The target is a SET domain-containing protein from Perkinsus olseni.

Target sequence: MDDLTWPREGLYAAASGLPQCGLGLFTAVRRRSGEEICSYHGRVLHGNPPKDADRTYLMRLAASVYVDAAEDLSAPGRYINDCRNSEYHNVRFDKRPQESRAVVIATREINEGGELFADYGVLYWAGWRLMHPGQRLAKLS

Starting binder sequence: MIKFKNEKEKEAYERIKKILKKAAKKGEEDKKEEEEMSKEVLEELKKRGYKNPDKITKEDLLEFRAIF

Co-folded model of the target and the binder:
Amino acid sequence: MDDLTWPREGLYAAASGLPQCGLGLFTAVRRRSGEEICSYHGRVLHGNPPKDADRTYLMRLAASVYVDAAEDLSAPGRYINDCRNSEYHNVRFDKRPQESRAVVIATREINEGGELFADYGVLYWAGWRLMHPGQRLAKLS
Amino acid sequence: MIKFKNEKEKEAYERIKKILKKAAKKGEEDKKEEEEMSKEVLEELKKRGYKNPDKITKEDLLEFRAIF
């Protein structure tokens, strides 16, 4: 329970509405467009990540600056899924390479209980497809 | 309907499409979605100043995988 809630940020993780995606991140309060919601942080990497690195939670902050949230369960942003449908994207990652993190910002009004969805970008999904040949990419219709 | 500024960009698009199609599940991939992903990959490579995208490899694309 404590590992799945962030009371100060008004967030909680729960089963995602995106099929077969495990946990997602939800807001316990209404959010206004432009509102700063939480952080995406973790282990900082400078230079190119190792070729064999697990990139599931790897975020590019700038050329040659990455943050990896794989081992940092205190970062609520790591639970934000990409539903691959721009009609439902409701947050964005605002990159702060000088702070070694990204800030999650609402891109529209989000009702209490709404799941947060961000656009991970096409290189994430192209790479996912190459890593998982023959698997469908989940999305909300 | 897809427009390319020159033959090199068309070759890059077709190469990216070929790489991604080989990874896709046959008969379940929306042709429109496949073409759109390939175009978006090309545009992102252009934003990053990637030289010679017509020579891109599967290994290159795997190394670019990250949330951006």

All structures here are computed rather than measured, so every effect on binding is a prediction.

## E29Y in a loop

What does E29Y, a tyrosine in place of a loop glutamate, do for the binder? Predicted affinity stays about the same. E29 forms a salt bridge with target R129, while Y29 finds no lasting partner. Binder E34 pairs with R129 instead, which may cover the loss. The starting design remains the current lead.

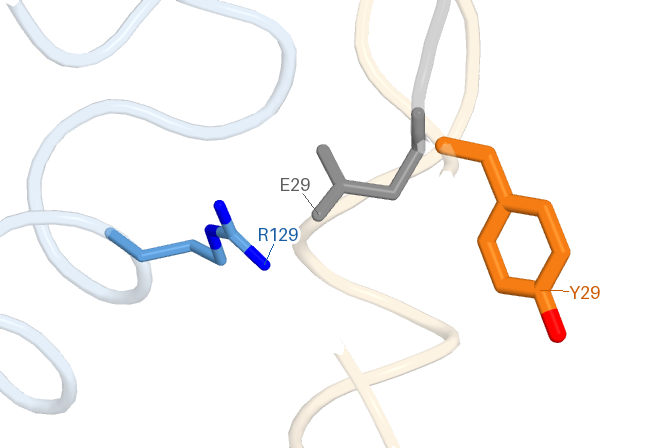
E29Y beside target R129, with the old side chain in gray, the new one in orange and the target in blue. Dashes in these pictures mark polar contacts in a single prediction; only those that persist from model to model count as bonds in the text.

## K58I in helix 3

Does it matter if K58I removes a charge from the binder's third helix? The edit is predicted to be harmless, but brings no gain and is not kept. The lysine rests against target L130, which the isoleucine only grazes, so this particular contact seems to contribute little.

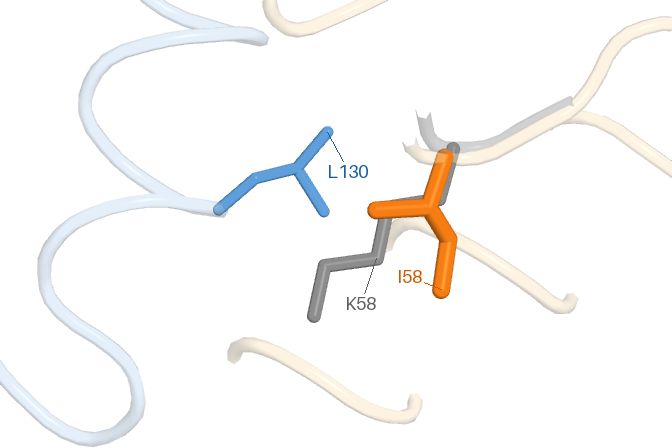
K58I next to target L130.

## I67V in the tail

What happens when I67V shortens a side chain in the binder's tail? Predicted binding hardly moves, and the current lead stands. Like isoleucine, valine makes backbone hydrogen bonds with target L58 and R60 and nestles among M59, F93, Y120 and Y124. The salt bridges from binder E28 and E29 disappear, but the smaller hydrophobic residue appears to serve this pocket adequately.

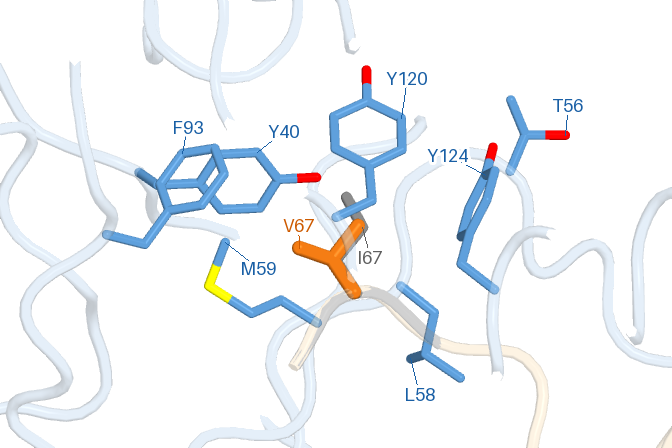
I67V among target residues including M59, F93, Y120 and Y124.

## M37I in helix 2

How does the second helix take M37I? This variant is a poorer predicted binder and is dropped. Methionine lies along a target helix, against V122, W125, A126 and R129, whereas isoleucine just brushes V122 and R129. A long, flexible side chain probably reaches surface that a shorter, branched one cannot, even though both are hydrophobic.

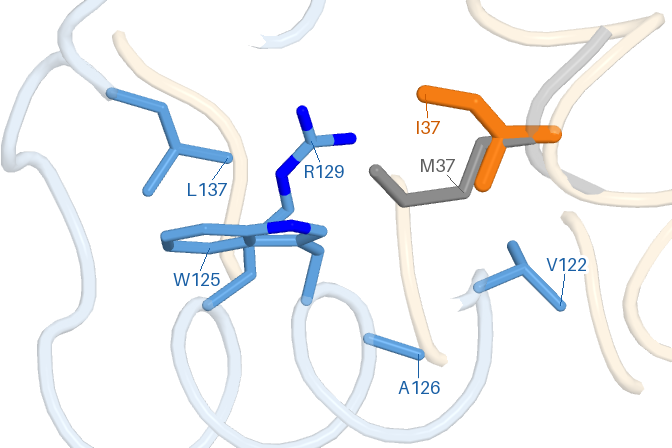
M37I with target V122, W125, A126, R129 and L137.

## L62I in helix 3

Does moving a side-chain branch, as L62I does, make a difference? Predicted affinity rises, and this variant becomes the current lead. Both residues touch target L130 and M131, so the local contacts do not explain the gain.

Nearby, binder R65 gains a hydrogen bond to target Y124 and contact with W128, and its charge no longer sits close to the positive R55. That rearrangement may be the benefit, despite a lost salt bridge between binder E29 and target R129.

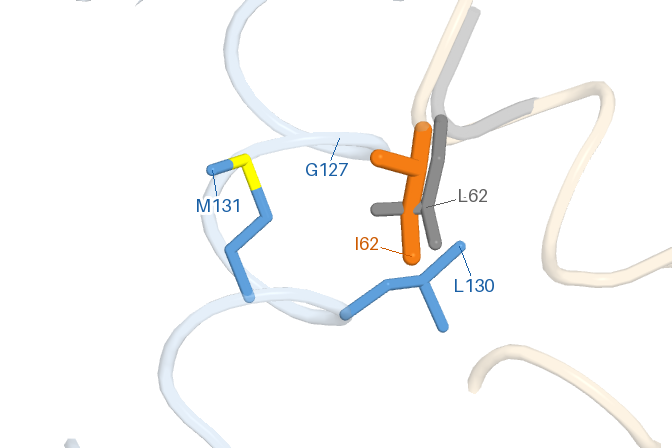
L62I near target G127, L130 and M131.

## L20D, A66H and F68L

What comes of combining L20D in the first helix with A66H and F68L in the tail? Predicted affinity falls sharply, and none of the edits is kept. D20 gives up leucine's contacts with target A126 and L130 for a salt bridge with R129. H66 keeps alanine's contacts with target L58 and Y66 and adds R60. L68 loses phenylalanine's packing against target R60 and L123, though its backbone gains a hydrogen bond to K95.

Placing a charge at a hydrophobic contact is a plausible cause, but the effects of the three edits cannot be separated.

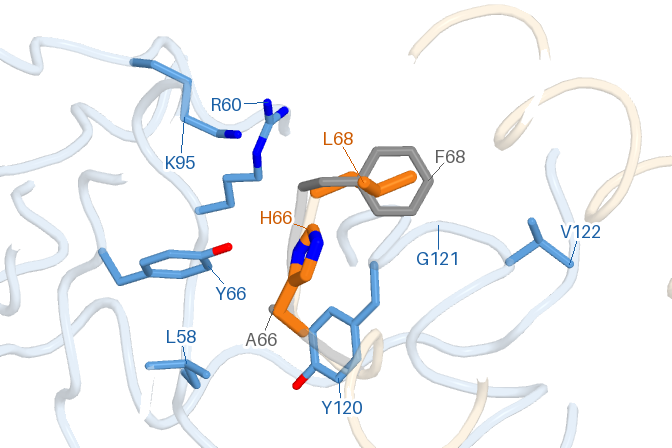
F68L and A66H with target residues including L58, R60, Y66, K95 and Y120.

## I19P in helix 1

How does the binder respond when I19P puts a proline in its first helix? The predicted effect on binding is neutral, and the current lead is unchanged. I19 leans on target L130, while proline scarcely reaches it, and binder A23 picks up a contact with target P133. Proline often disrupts helices, yet no clear cost shows here.

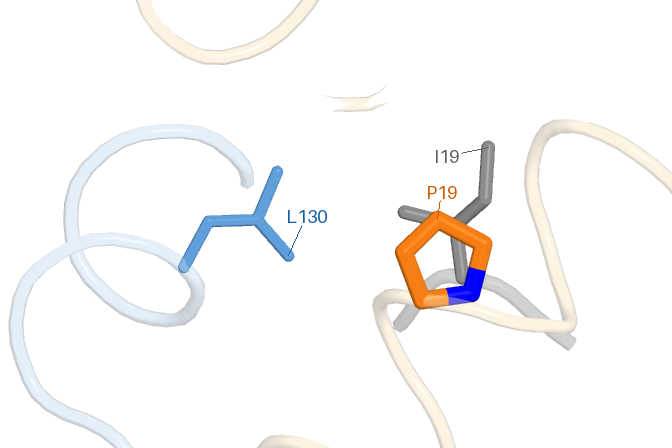
I19P beside target L130.

## A23M in helix 1

What does a longer side chain do in A23M? It is predicted to weaken binding, so alanine stays. A23 sits against target R129 and L130 and forms a backbone hydrogen bond with G134. Methionine touches L130 and P133 but loses the other two interactions, and binder L20 comes away from target A126. The extra bulk may keep the two helices from settling together.

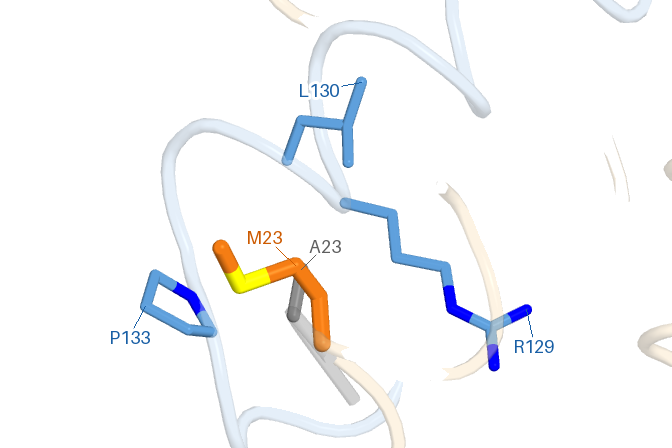
A23M with target R129, L130 and P133.

## E28A, V41N and F68D

What is the joint effect of E28A in a loop, V41N in the second helix and F68D at the tail's end? Predicted affinity holds level, and the edits are set aside. A28 loses the glutamate's salt bridge with target R136, while N41 keeps valine's contacts with target V122 and L123. D68 exchanges the ring's packing for salt bridges with target R60 and K95. Gains and losses may cancel, or each may simply be small.

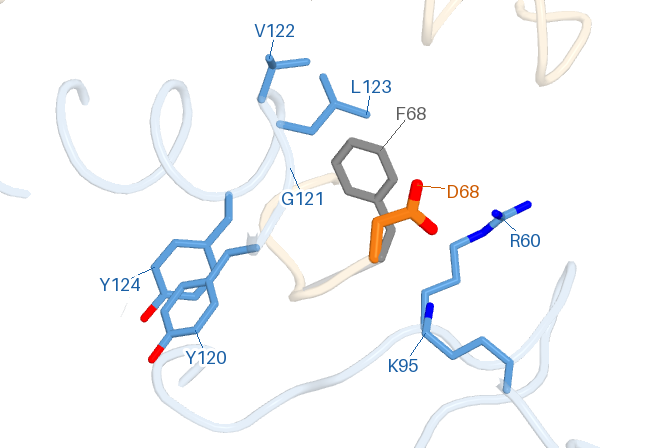
F68D with target residues including R60, K95 and Y120.

## A23L in helix 1

How does leucine fare in the first helix, as A23L? The edit is predicted to be harmful and is not adopted. Alanine's contacts with target R129, L130 and G134 vanish with nothing stable in their place, and binder K25 also leaves G134. Binder K22 ends up against the similarly charged target R129. Together with A23M, this suggests there is little room at position 23.

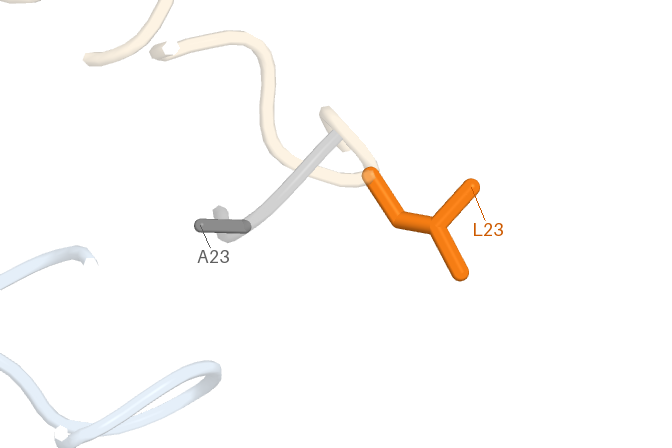
A23L with the old binder laid onto the new pose, and no target residue close enough to draw.

## I67E in the tail

What follows when I67E puts a charge in the tail? The variant is a far poorer predicted binder and is discarded. In the current lead, I67 sits among target Y40, M59, F93, Y120 and Y124, with backbone hydrogen bonds to L58 and R60. Glutamate abandons all of this, instead lying against target R60 and hydrogen bonding to Y66.

Binder F68 moves onto target M59 and F93 and loses its own backbone bond with Y120. The likely reason is that burying a charge in a hydrophobic pocket is costly enough to rearrange the tail.

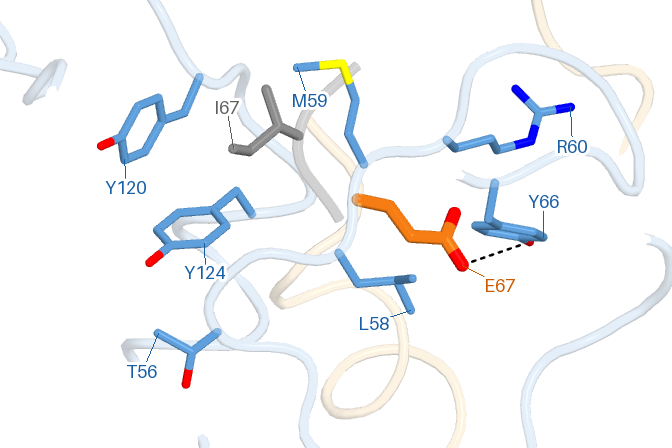
I67E with target residues including L58, M59, R60 and Y66.

## R65L in the tail

Does exchanging arginine for leucine in R65L change much? Predicted binding is about the same, so R65 remains. Leucine keeps the contacts with target R55, Y124, G127 and W128, and adds M131 and a backbone hydrogen bond to R55. It loses the hydrogen bond to Y124. Covering this surface may matter more than carrying a charge.

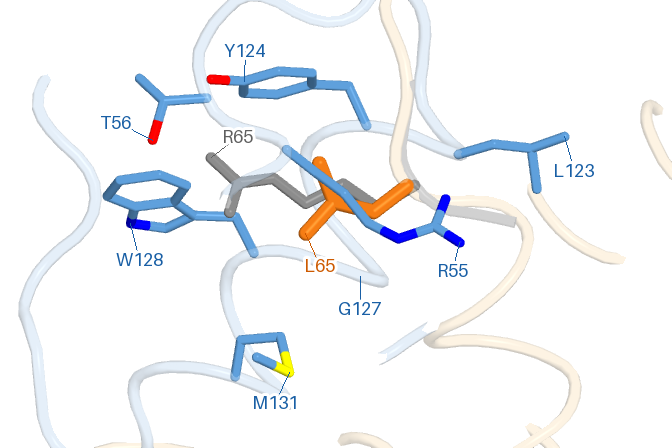
R65L among target residues including R55, Y124, W128 and M131.

## V41I in helix 2

What does the extra carbon of V41I bring to the second helix? It leaves predicted affinity essentially unchanged and is not carried forward. Isoleucine retains valine's contacts with target V122 and L123 and also reaches A126. Elsewhere, binder E33 gains a salt bridge with target R129, while binder L20 loses touch with target L130. Added contacts need not amount to a net gain.

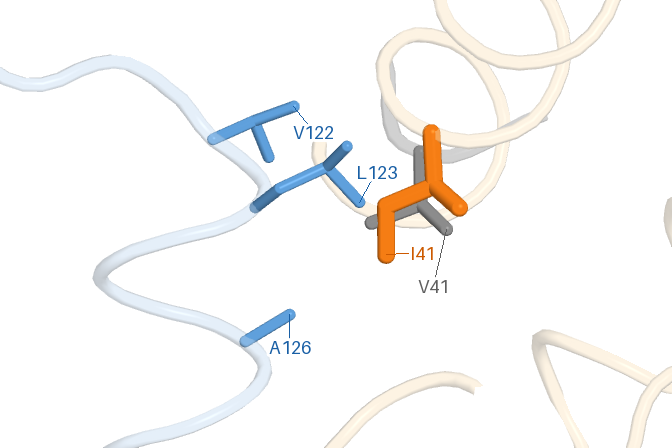
V41I beside target V122, L123 and A126.

## I19V, K25E and I67V

How do I19V in the first helix, K25E in the following loop and I67V in the tail act together? They are predicted to diminish binding, and the current lead stays. V19 still touches target L130, and V67 keeps its backbone bonds and the pocket contacts other than target Y40. E25 loses lysine's contact with target G134, and binder A23 loses its hold on R129 and G134.

I67V alone is neutral in the starting design, which hints at the region around K25E, though no variant isolates that edit.

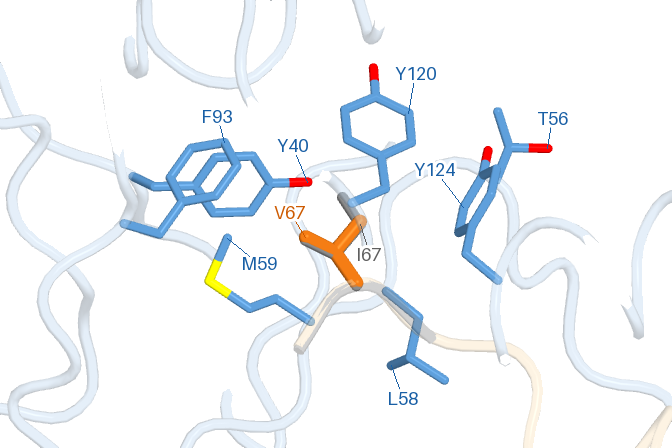
I67V with target residues including Y40, M59, F93, Y120 and Y124.

## F68N at the tail's end

What happens when F68N replaces the last residue's ring with a small polar group? The edit is predicted to strengthen binding, and it joins L62I in the current lead. Phenylalanine's packing against target R60 and L123 goes, but the backbone hydrogen bond with Y120 survives. The binder's backbone also gains hydrogen bonds from N68 to target K95 and from R65 to target R55.

A compact polar residue may let the tail settle more comfortably. The K95 bond is no guarantee, however, since the combinations containing F68L and F68D have it too.

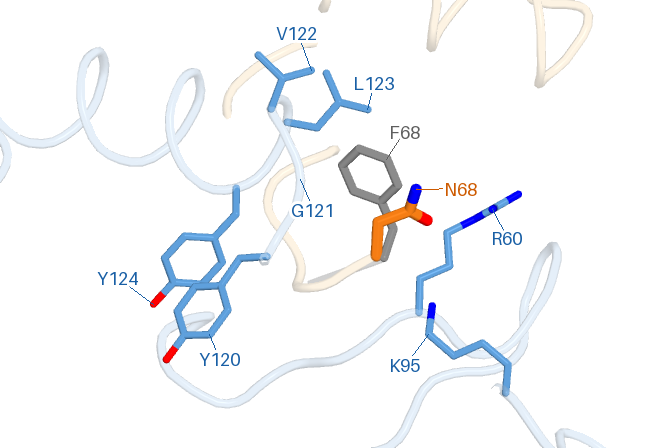
F68N with target residues including R60, K95, Y120 and L123.

## F64M in helix 3

What does F64M achieve by trading a ring for a flexible chain? It is predicted to be harmless, with no clear advantage, and the current lead holds. Methionine settles against target L123, which phenylalanine only skims, but the closer contact apparently counts for little by itself.

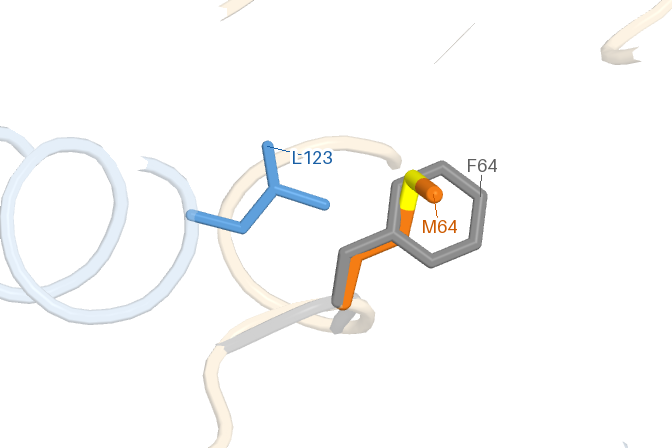
F64M next to target L123.

## K58E in helix 3

Does reversing a charge with K58E register? Predicted affinity is about where it was, and the lysine is retained. Glutamate touches target L130 just as lysine does. With positive, negative and hydrophobic residues all performing alike, position 58 looks permissive.

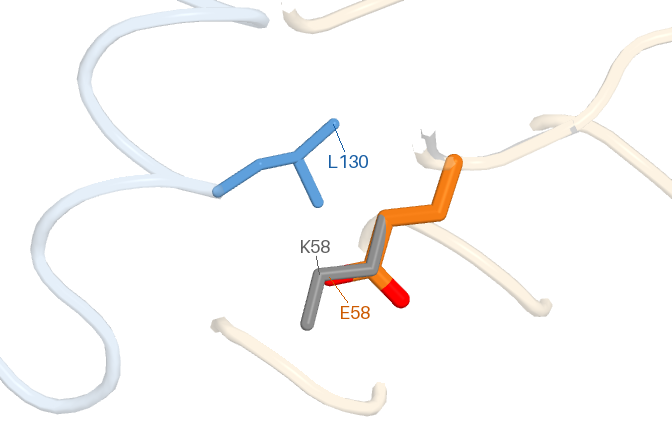
K58E beside target L130.

## L20F, E29F and F64M

What results from L20F in the first helix, E29F in the loop and F64M in the third helix? The set is predicted to boost binding and gives a new current lead. F20 keeps leucine's contacts with target A126 and L130. F29 lies against target R129, replacing a salt bridge present in the previous lead, and M64 closes in on target L123. Binder K25 gains target P133, while binder A23 loses its contacts with R129, L130 and G134.

Broader hydrophobic coverage of the target helix may explain the gain. F64M is neutral alone, which points toward the new phenylalanines or the combination, but neither ring can be credited individually.

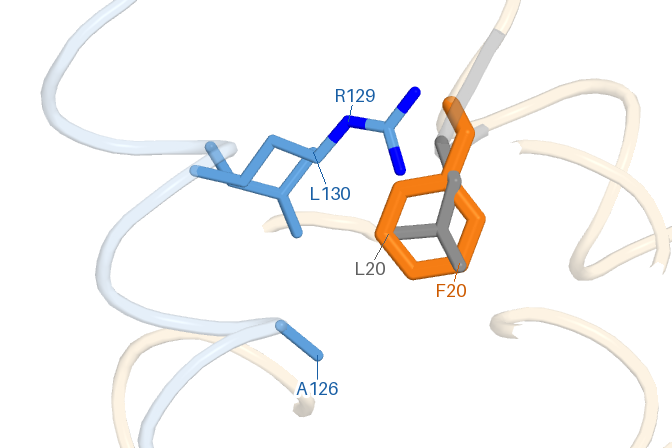
L20F with target A126, R129 and L130.

## The best design

That last variant is the best overall. It carries L20F, E29F, L62I, F64M and F68N, and is a far better predicted binder than the starting design, with a confidently modelled interface.

Final binder sequence: MIKFKNEKEKEAYERIKKIFKKAAKKGEFDKKEEEEMSKEVLEELKKRGYKNPDKITKEDLIEMRAIN

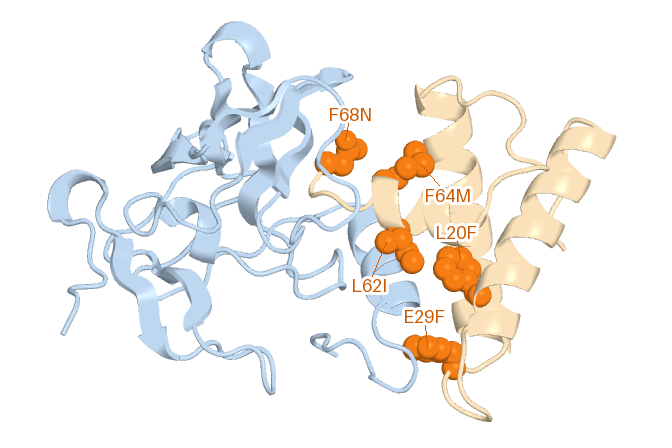
The whole final complex, with the target in pale blue, the binder in pale orange and the side chains that differ from the start as orange spheres.

## What this target wants

The predictions favor a binder that holds two neighboring surfaces. At the first, the binder's tail makes backbone hydrogen bonds with target R55, L58, R60, K95 and Y120, and places residue 67 in the pocket formed by Y40, M59, F93, Y120 and Y124. That position calls for a hydrophobic side chain such as isoleucine, with valine tolerated as a single edit. Asparagine is preferred to phenylalanine at 68, and either arginine or leucine can serve at 65.

The second surface is the target helix from V122 to M131. Here the predictions favor methionine's reach at binder position 37, isoleucine at 62, and phenylalanines at 20 and 29 as a set with M64. Position 41 accepts valine or isoleucine, and positions 19 and 58 tolerate the single edits tried.

Above all, the models argue against glutamate at binder position 67. They also disfavor bulky residues in place of A23 and a shorter, branched residue at 37. The combinations containing L20D and K25E are best avoided as well, although the blame within each remains uncertain.